# Nanobody mutations against a Herbaspirillum RND transporter

The target is an RND transporter from Herbaspirillum aquaticum, possibly a single domain of it.

Target sequence: MTDGSTLVAAPQTLVANEHGGDMVQGEVLEVDRDFAKVIIKHHALVGLGMPAMTMAFSVPDTAVLDSLQAGAHIKFLAQIAPHGLAIAKIELVRD

Starting nanobody, numbered sequentially along the chain: EVQLVESGGGLVQAGGSLRLSCVASGIGSSVDYAAWYRQPPGNERDWVATILGEATYYADSVKGRFTVSRDNAKNTLYLQMNSLEPEDTATYYCWDILNRIWGQGTLVTVSS

Predicted starting complex, target first:
Amino acid sequence: MTDGSTLVAAPQTLVANEHGGDMVQGEVLEVDRDFAKVIIKHHALVGLGMPAMTMAFSVPDTAVLDSLQAGAHIKFLAQIAPHGLAIAKIELVRD
Amino acid sequence: EVQLVESGGGLVQAGGSLRLSCVASGIGSSVDYAAWYRQPPGNERDWVATILGEATYYADSVKGRFTVSRDNAKNTLYLQMNSLEPEDTATYYCWDILNRIWGQGTLVTVSS
């Protein structure tokens, strides 16, 4: 879903993140284009109960994957997927 | 109306092992996306481990000593705790990520 979309993962209660929504800041450390994954050093994923850490996310949208590069500072929406976490939405931080 | 019930806590000596269980019940309940937290006496609730489908994640303080697993047929999440230390003394909670529901907790006391 894109910016402005409200398609919400079912059963979640109101506000997965009490501090301003679901988008989380992070720095892209590595892009693995062969496996469609990105390594992000991110701020706490409060809605998922996880602290700030570095971890891999899958990126199923090829256009999103192509837009990422190491060193990028982003805000992103994490989405639960069958094998871990995926990136649902990304915005560049700055400007 | 998802409910989570932890069990398996108790008194154990340092160096010992304990396995905690978290049974989920209610329509739509599962243990596929869940976490363990703990609250030491007089302190805030700390993240211990998370399971997201096939992926598992651990706090540095428990890595190598604790293992999360589940039995979907029993709708049960487990926390195997080995090489216990007095600093592991806490009330342990499971948390359903999707429904944002906490269990009531089970007390683990590790004596020296």

Every structure and every effect on binding described here comes from computation, with nothing measured by experiment.

## G53N and E54D

Both mutations lie in the binder's CDR2, where G53 has no stable contact and E54 only grazes the target's P82 and H83 loop. Predicted affinity increases, and this becomes the best design so far.

N53 rests on target P82 and hydrogen-bonds to its backbone, while D54 packs and hydrogen-bonds with H83. Short polar side chains seem to suit this loop, though either mutation could account for the gain.

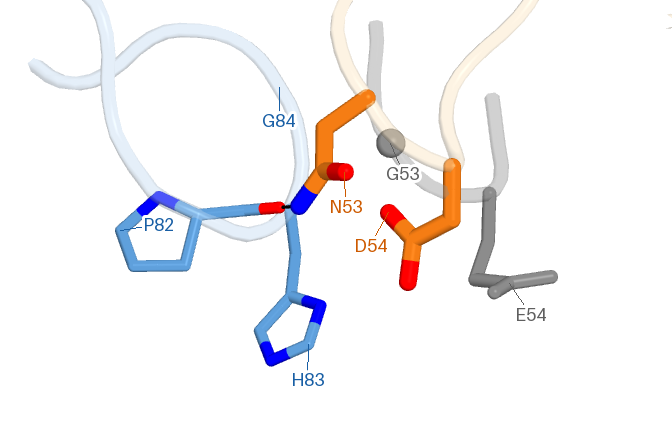
G53N and E54D near target P82, H83 and G84, with old side chains gray, new ones orange and target residues blue. In every panel, a dashed line is a polar contact in that particular model; the text counts only contacts that most of the models share.

## N53L, A55V and I97L

Binder N53 holds target P82, A55 brushes H83 and G84, and I97 in CDR3 lies against the helical residue L48. Predicted affinity is essentially unchanged, so the mutations are not kept.

L53 loses hold of the target, and binder D54 loses its hydrogen bond. However, V55 packs against H83 and G84, binder Y57 reaches target L85, and L97 still meets L48. Added packing may offset the lost polar contacts.

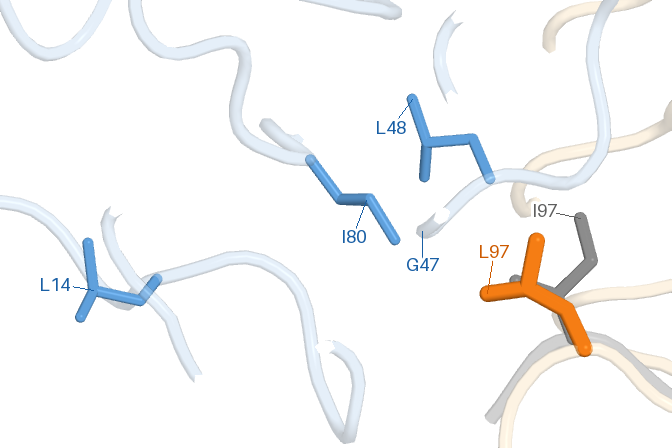
I97L among target L14, G47, L48 and I80.

## D54L

Binder D54 both packs and hydrogen-bonds with target H83. With leucine here, predicted affinity decreases, and aspartate stays.

L54 still leans on H83, but its side chain cannot hydrogen-bond, which probably explains the loss.

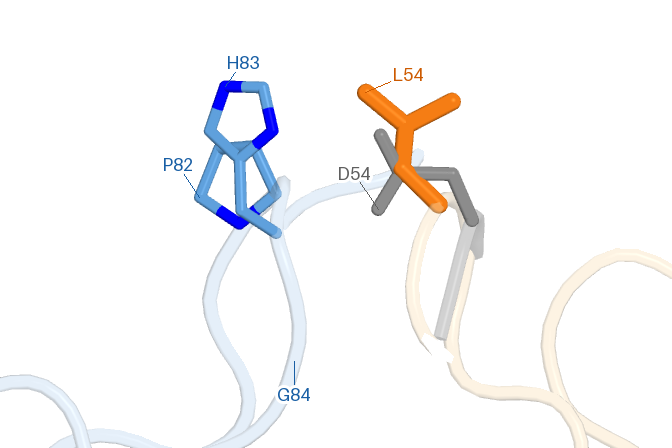
D54L beside target P82, H83 and G84.

## L52I, Y57E and R100Q

In CDR2, L52 contacts target L85, and Y57 covers M50 and M55. In CDR3, R100 now hydrogen-bonds to the backbone of target G47. Predicted affinity decreases sharply, and the mutant is dropped.

No reliable binding arrangement emerges. Altered branching at 52, a charge near the methionines and loss of the basic group at 100 are all possible causes.

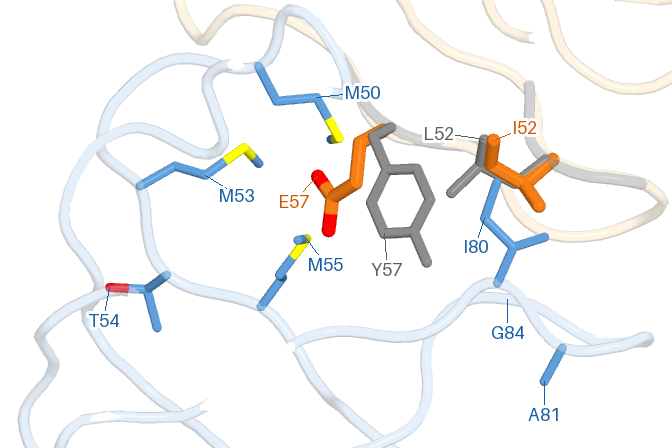
L52I and Y57E overlaid on the earlier pose, near target M50, M55 and I80.

## Y57Q and R100G

These mutations replace the binder's ring against target M50 and M55 and its arginine at G47. The result is a large decrease in predicted affinity, and neither is retained.

The model cannot place this mutant with confidence. Glutamine offers less nonpolar surface and glycine has no side chain, so both contacts may suffer.

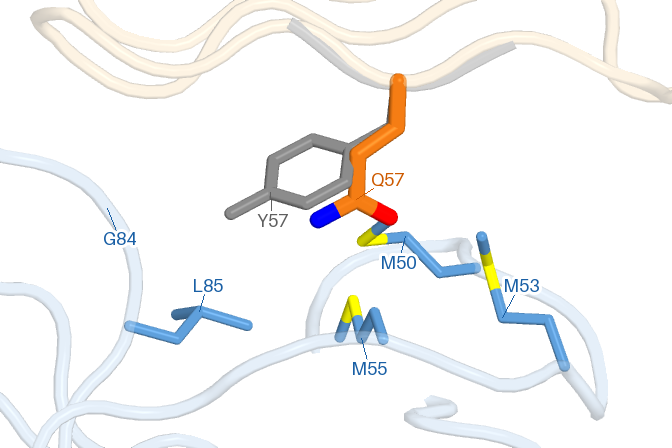
Y57Q overlaid on the earlier pose, near target M50, M55 and L85.

## L52Y

Binder L52 sits against L85 on a target strand. Tyrosine decreases predicted affinity steeply, so leucine remains.

There is no trustworthy pose to inspect, but a rigid, larger ring may fit poorly where leucine fits well.

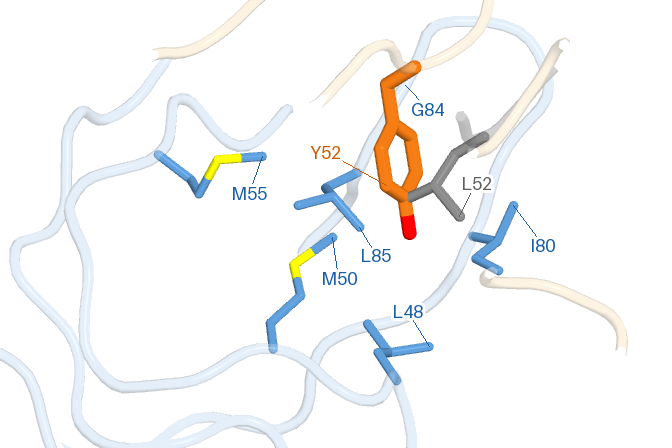
L52Y among target M50, M55, I80 and L85.

## R100N

This time the binder arginine that bonds to target G47 changes alone. Predicted affinity decreases greatly, and the mutant is set aside.

Its placement is uncertain. Asparagine can donate hydrogen bonds, but it probably lacks the reach or positive charge needed at this helical backbone site.

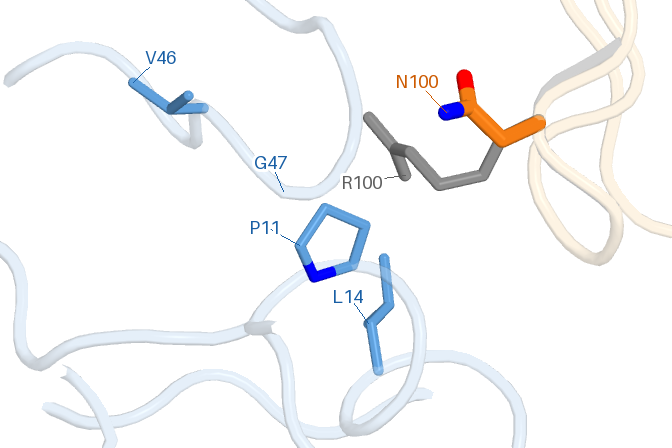
R100N overlaid on the earlier pose, near target V46 and G47.

## A34M, I97V and R100K

Binder A34 in CDR1 has no lasting target contact, I97 touches target L48, and R100 bonds to G47. Predicted affinity increases, making this the best design so far.

V97 and K100 preserve those contacts, and M34 stays off the target. The binder shifts, bringing its L52 against target I80 and its Y57 against L85, while N53 gives up its bond to P82. Broader hydrophobic packing may explain the gain, which cannot be assigned to one mutation.

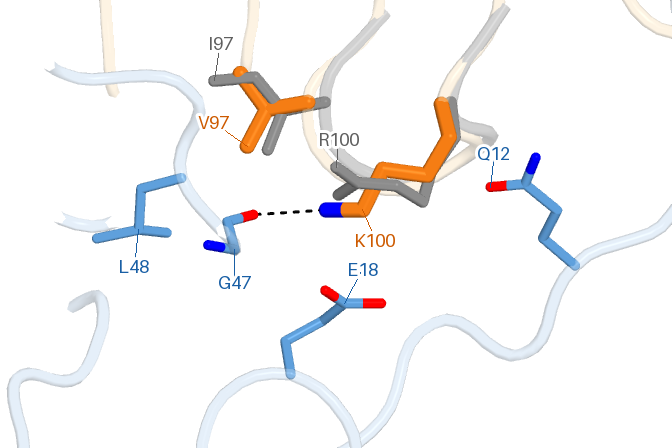
I97V and R100K near target G47 and L48, with the old binder overlaid on the new pose.

## Y33H

Binder Y33 in CDR1 rests on the target strand residue I80. Histidine increases predicted affinity, and the mutant is carried forward as the best design so far.

H33 keeps the I80 contact. Binder D54 gains a backbone-to-backbone hydrogen bond with target P82 and packs against H83 again. The smaller ring may let CDR2 settle closer to that loop.

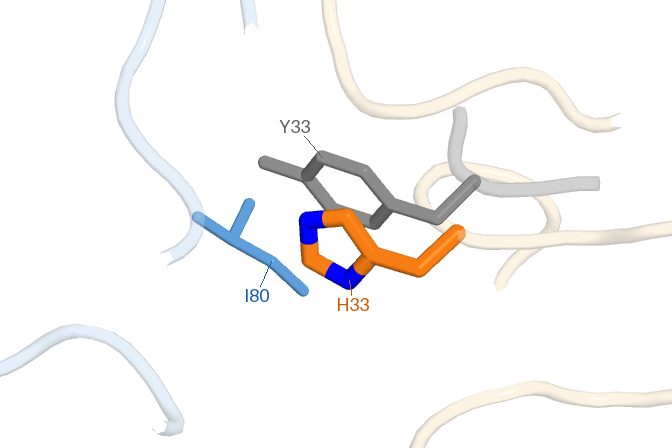
Y33H beside target I80.

## L52K, N53I and L98K

Binder L52 spans target I80 and L85. N53 lies on P82 and now bonds to the A81 backbone, while L98 in CDR3 touches E18. A large decrease in predicted affinity rules out the combination.

No dependable pose results. K98 could in principle pair with E18, but K52 brings charge to a hydrophobic patch and I53 has no side-chain hydrogen bond to offer. Their separate effects are unknown.

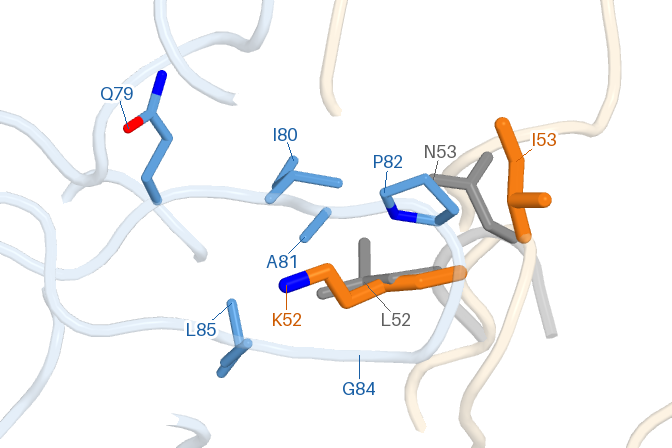
L52K and N53I overlaid on the earlier pose, near target I80, A81, P82 and L85.

## H33R, D54T and K100A

Binder H33 meets target I80, D54 bonds to P82 and H83, and K100 bonds to G47. Predicted affinity decreases heavily, and all three original residues stay.

The complex is too uncertain to read. Losing the basic side chain at 100 may be enough, as R100N suggests, so this says little about R33 or T54.

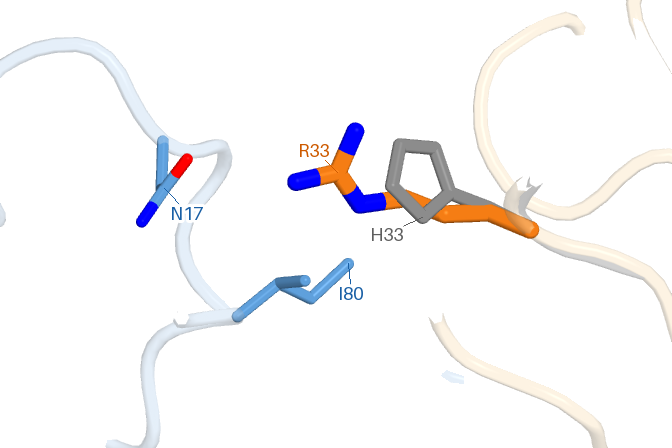
H33R overlaid on the earlier pose, near target N17 and I80.

## N53R, D54L and Y58R

Binder N53 and D54 grip the target from A81 to H83, whereas Y58 in CDR2 only skims M53. Predicted affinity shows a large decrease, and the mutant is discarded.

R53 forms a salt bridge with target E18 and packs against I80 and P82. L54 keeps its backbone bond and touches P82 and H83, while R58 makes no stable contact. The new salt bridge apparently cannot make up for the changes, which include lost hydrogen bonds to A81 and H83.

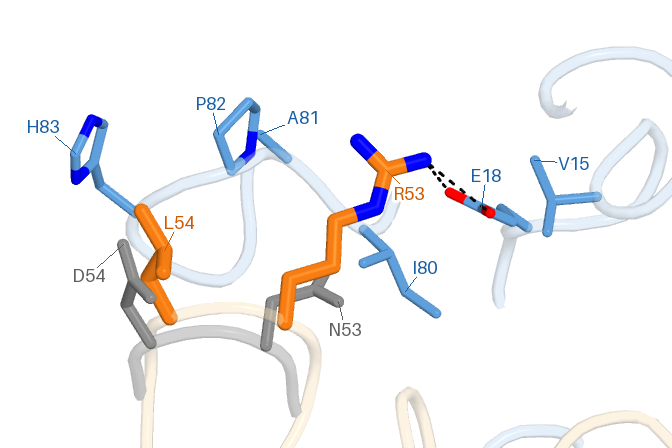
N53R and D54L near target E18, I80, A81, P82 and H83.

## K100L

Binder K100 supplies the hydrogen bond to the target's G47 backbone. Leucine decreases predicted affinity substantially and is not adopted.

The binder moves, and L100 finds no steady partner. Together with R100N, this suggests that the position needs both length and a positively charged tip.

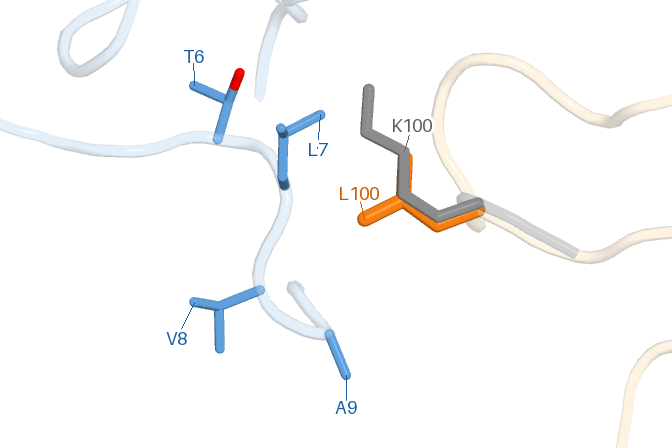
K100L near target T6, L7, V8 and A9, with the old binder overlaid on the new pose.

## Y57N

Binder Y57 packs against target M50, M55 and L85 and hydrogen-bonds to the L85 backbone. Predicted affinity decreases by a wide margin, so tyrosine stays.

N57 touches only M50. It is probably too short and polar to cover the patch or reach L85.

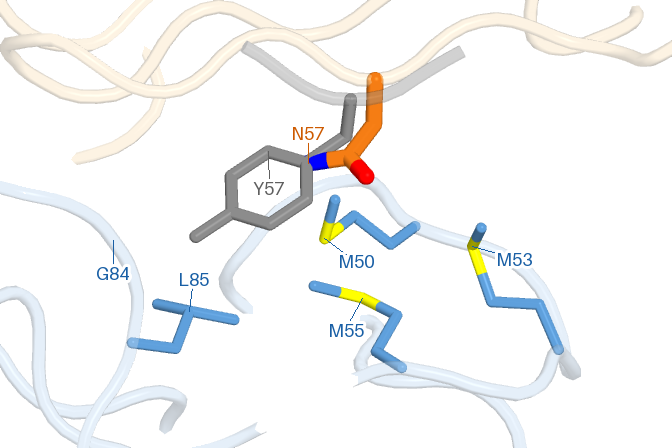
Y57N near target M50, M55 and L85.

## Y58W

Binder Y58 makes only glancing contact with target M53. Predicted affinity holds about level, and the best design so far stands.

W58 is just as peripheral, so its larger ring seems to have nothing more to engage.

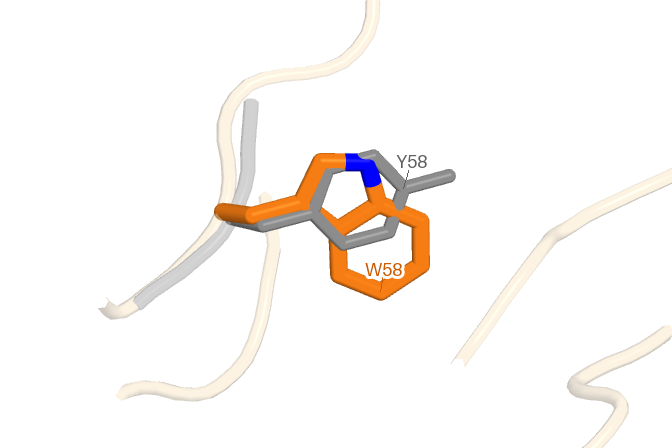
Y58W, with the old binder overlaid on the new pose and no target residue close enough to draw.

## N53W

Binder N53 bonds to the target's A81 backbone and rests on P82. With tryptophan, predicted affinity decreases markedly, and asparagine is retained.

W53 hardly reaches P82, and neighboring D54 loses its backbone bond to P82 and its packing on H83. The bulky ring probably disturbs how CDR2 sits on the loop.

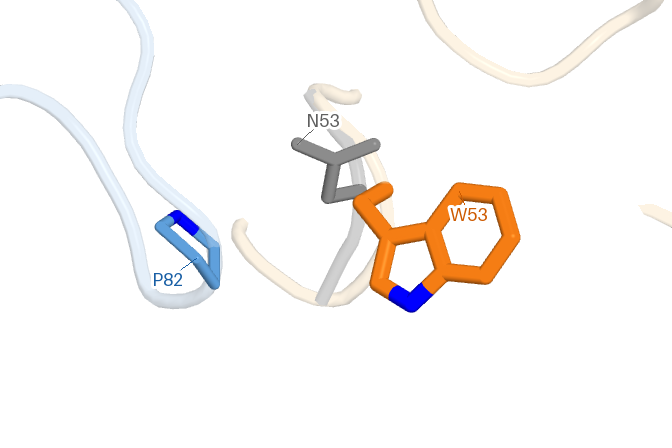
N53W beside target P82.

## Y57L

An aliphatic side chain replaces the binder tyrosine that contacts target M50, M55 and L85. The decrease in predicted affinity is large, and the mutation is left out.

L57 keeps both methionine contacts but loses the packing and hydrogen bond at L85. Hydrophobicity alone seems insufficient without tyrosine's reach and hydroxyl.

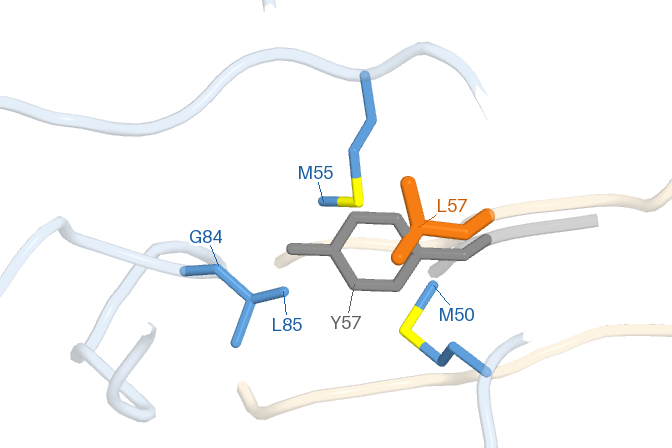
Y57L near target M50, M55, G84 and L85.

## The final design and what the target favors

The best design overall is the Y33H mutant, which also carries A34M, G53N, E54D, I97V and R100K. Its interface is modelled with confidence, and its predicted affinity is far higher than the starting nanobody's.

Final sequence: EVQLVESGGGLVQAGGSLRLSCVASGIGSSVDHMAWYRQPPGNERDWVATILNDATYYADSVKGRFTVSRDNAKNTLYLQMNSLEPEDTATYYCWDVLNKIWGQGTLVTVSS

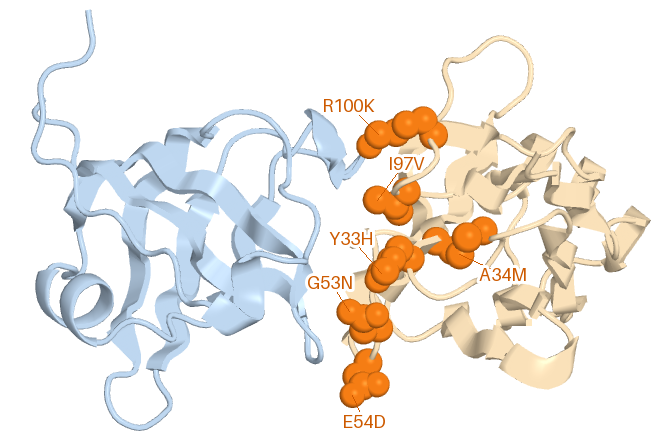
The final complex, with the target pale blue, the binder pale orange and side chains that differ from the start as orange spheres.

The predictions favor a closely fitted cover for the target's hydrophobic M50, M55, I80 and L85. In the binder, that means leucine at 52, histidine over tyrosine at 33, and tyrosine at 57, which also bonds to the L85 backbone. At the target's A81 to H83 stretch, they favor the short polar pair N53 and D54. At G47, they favor a long basic side chain, lysine or arginine, at binder position 100.

Binder Y37, W47 and W95 contact the target between L48 and M53, and L98 touches E18, but none is tested alone. Binder position 97 meets L48 with isoleucine, leucine or valine, and 58 accepts either tyrosine or tryptophan.

The predictions argue against bulky rings at binder positions 52 and 53, leucine at 54, smaller replacements for Y57, and neutral residues at 100.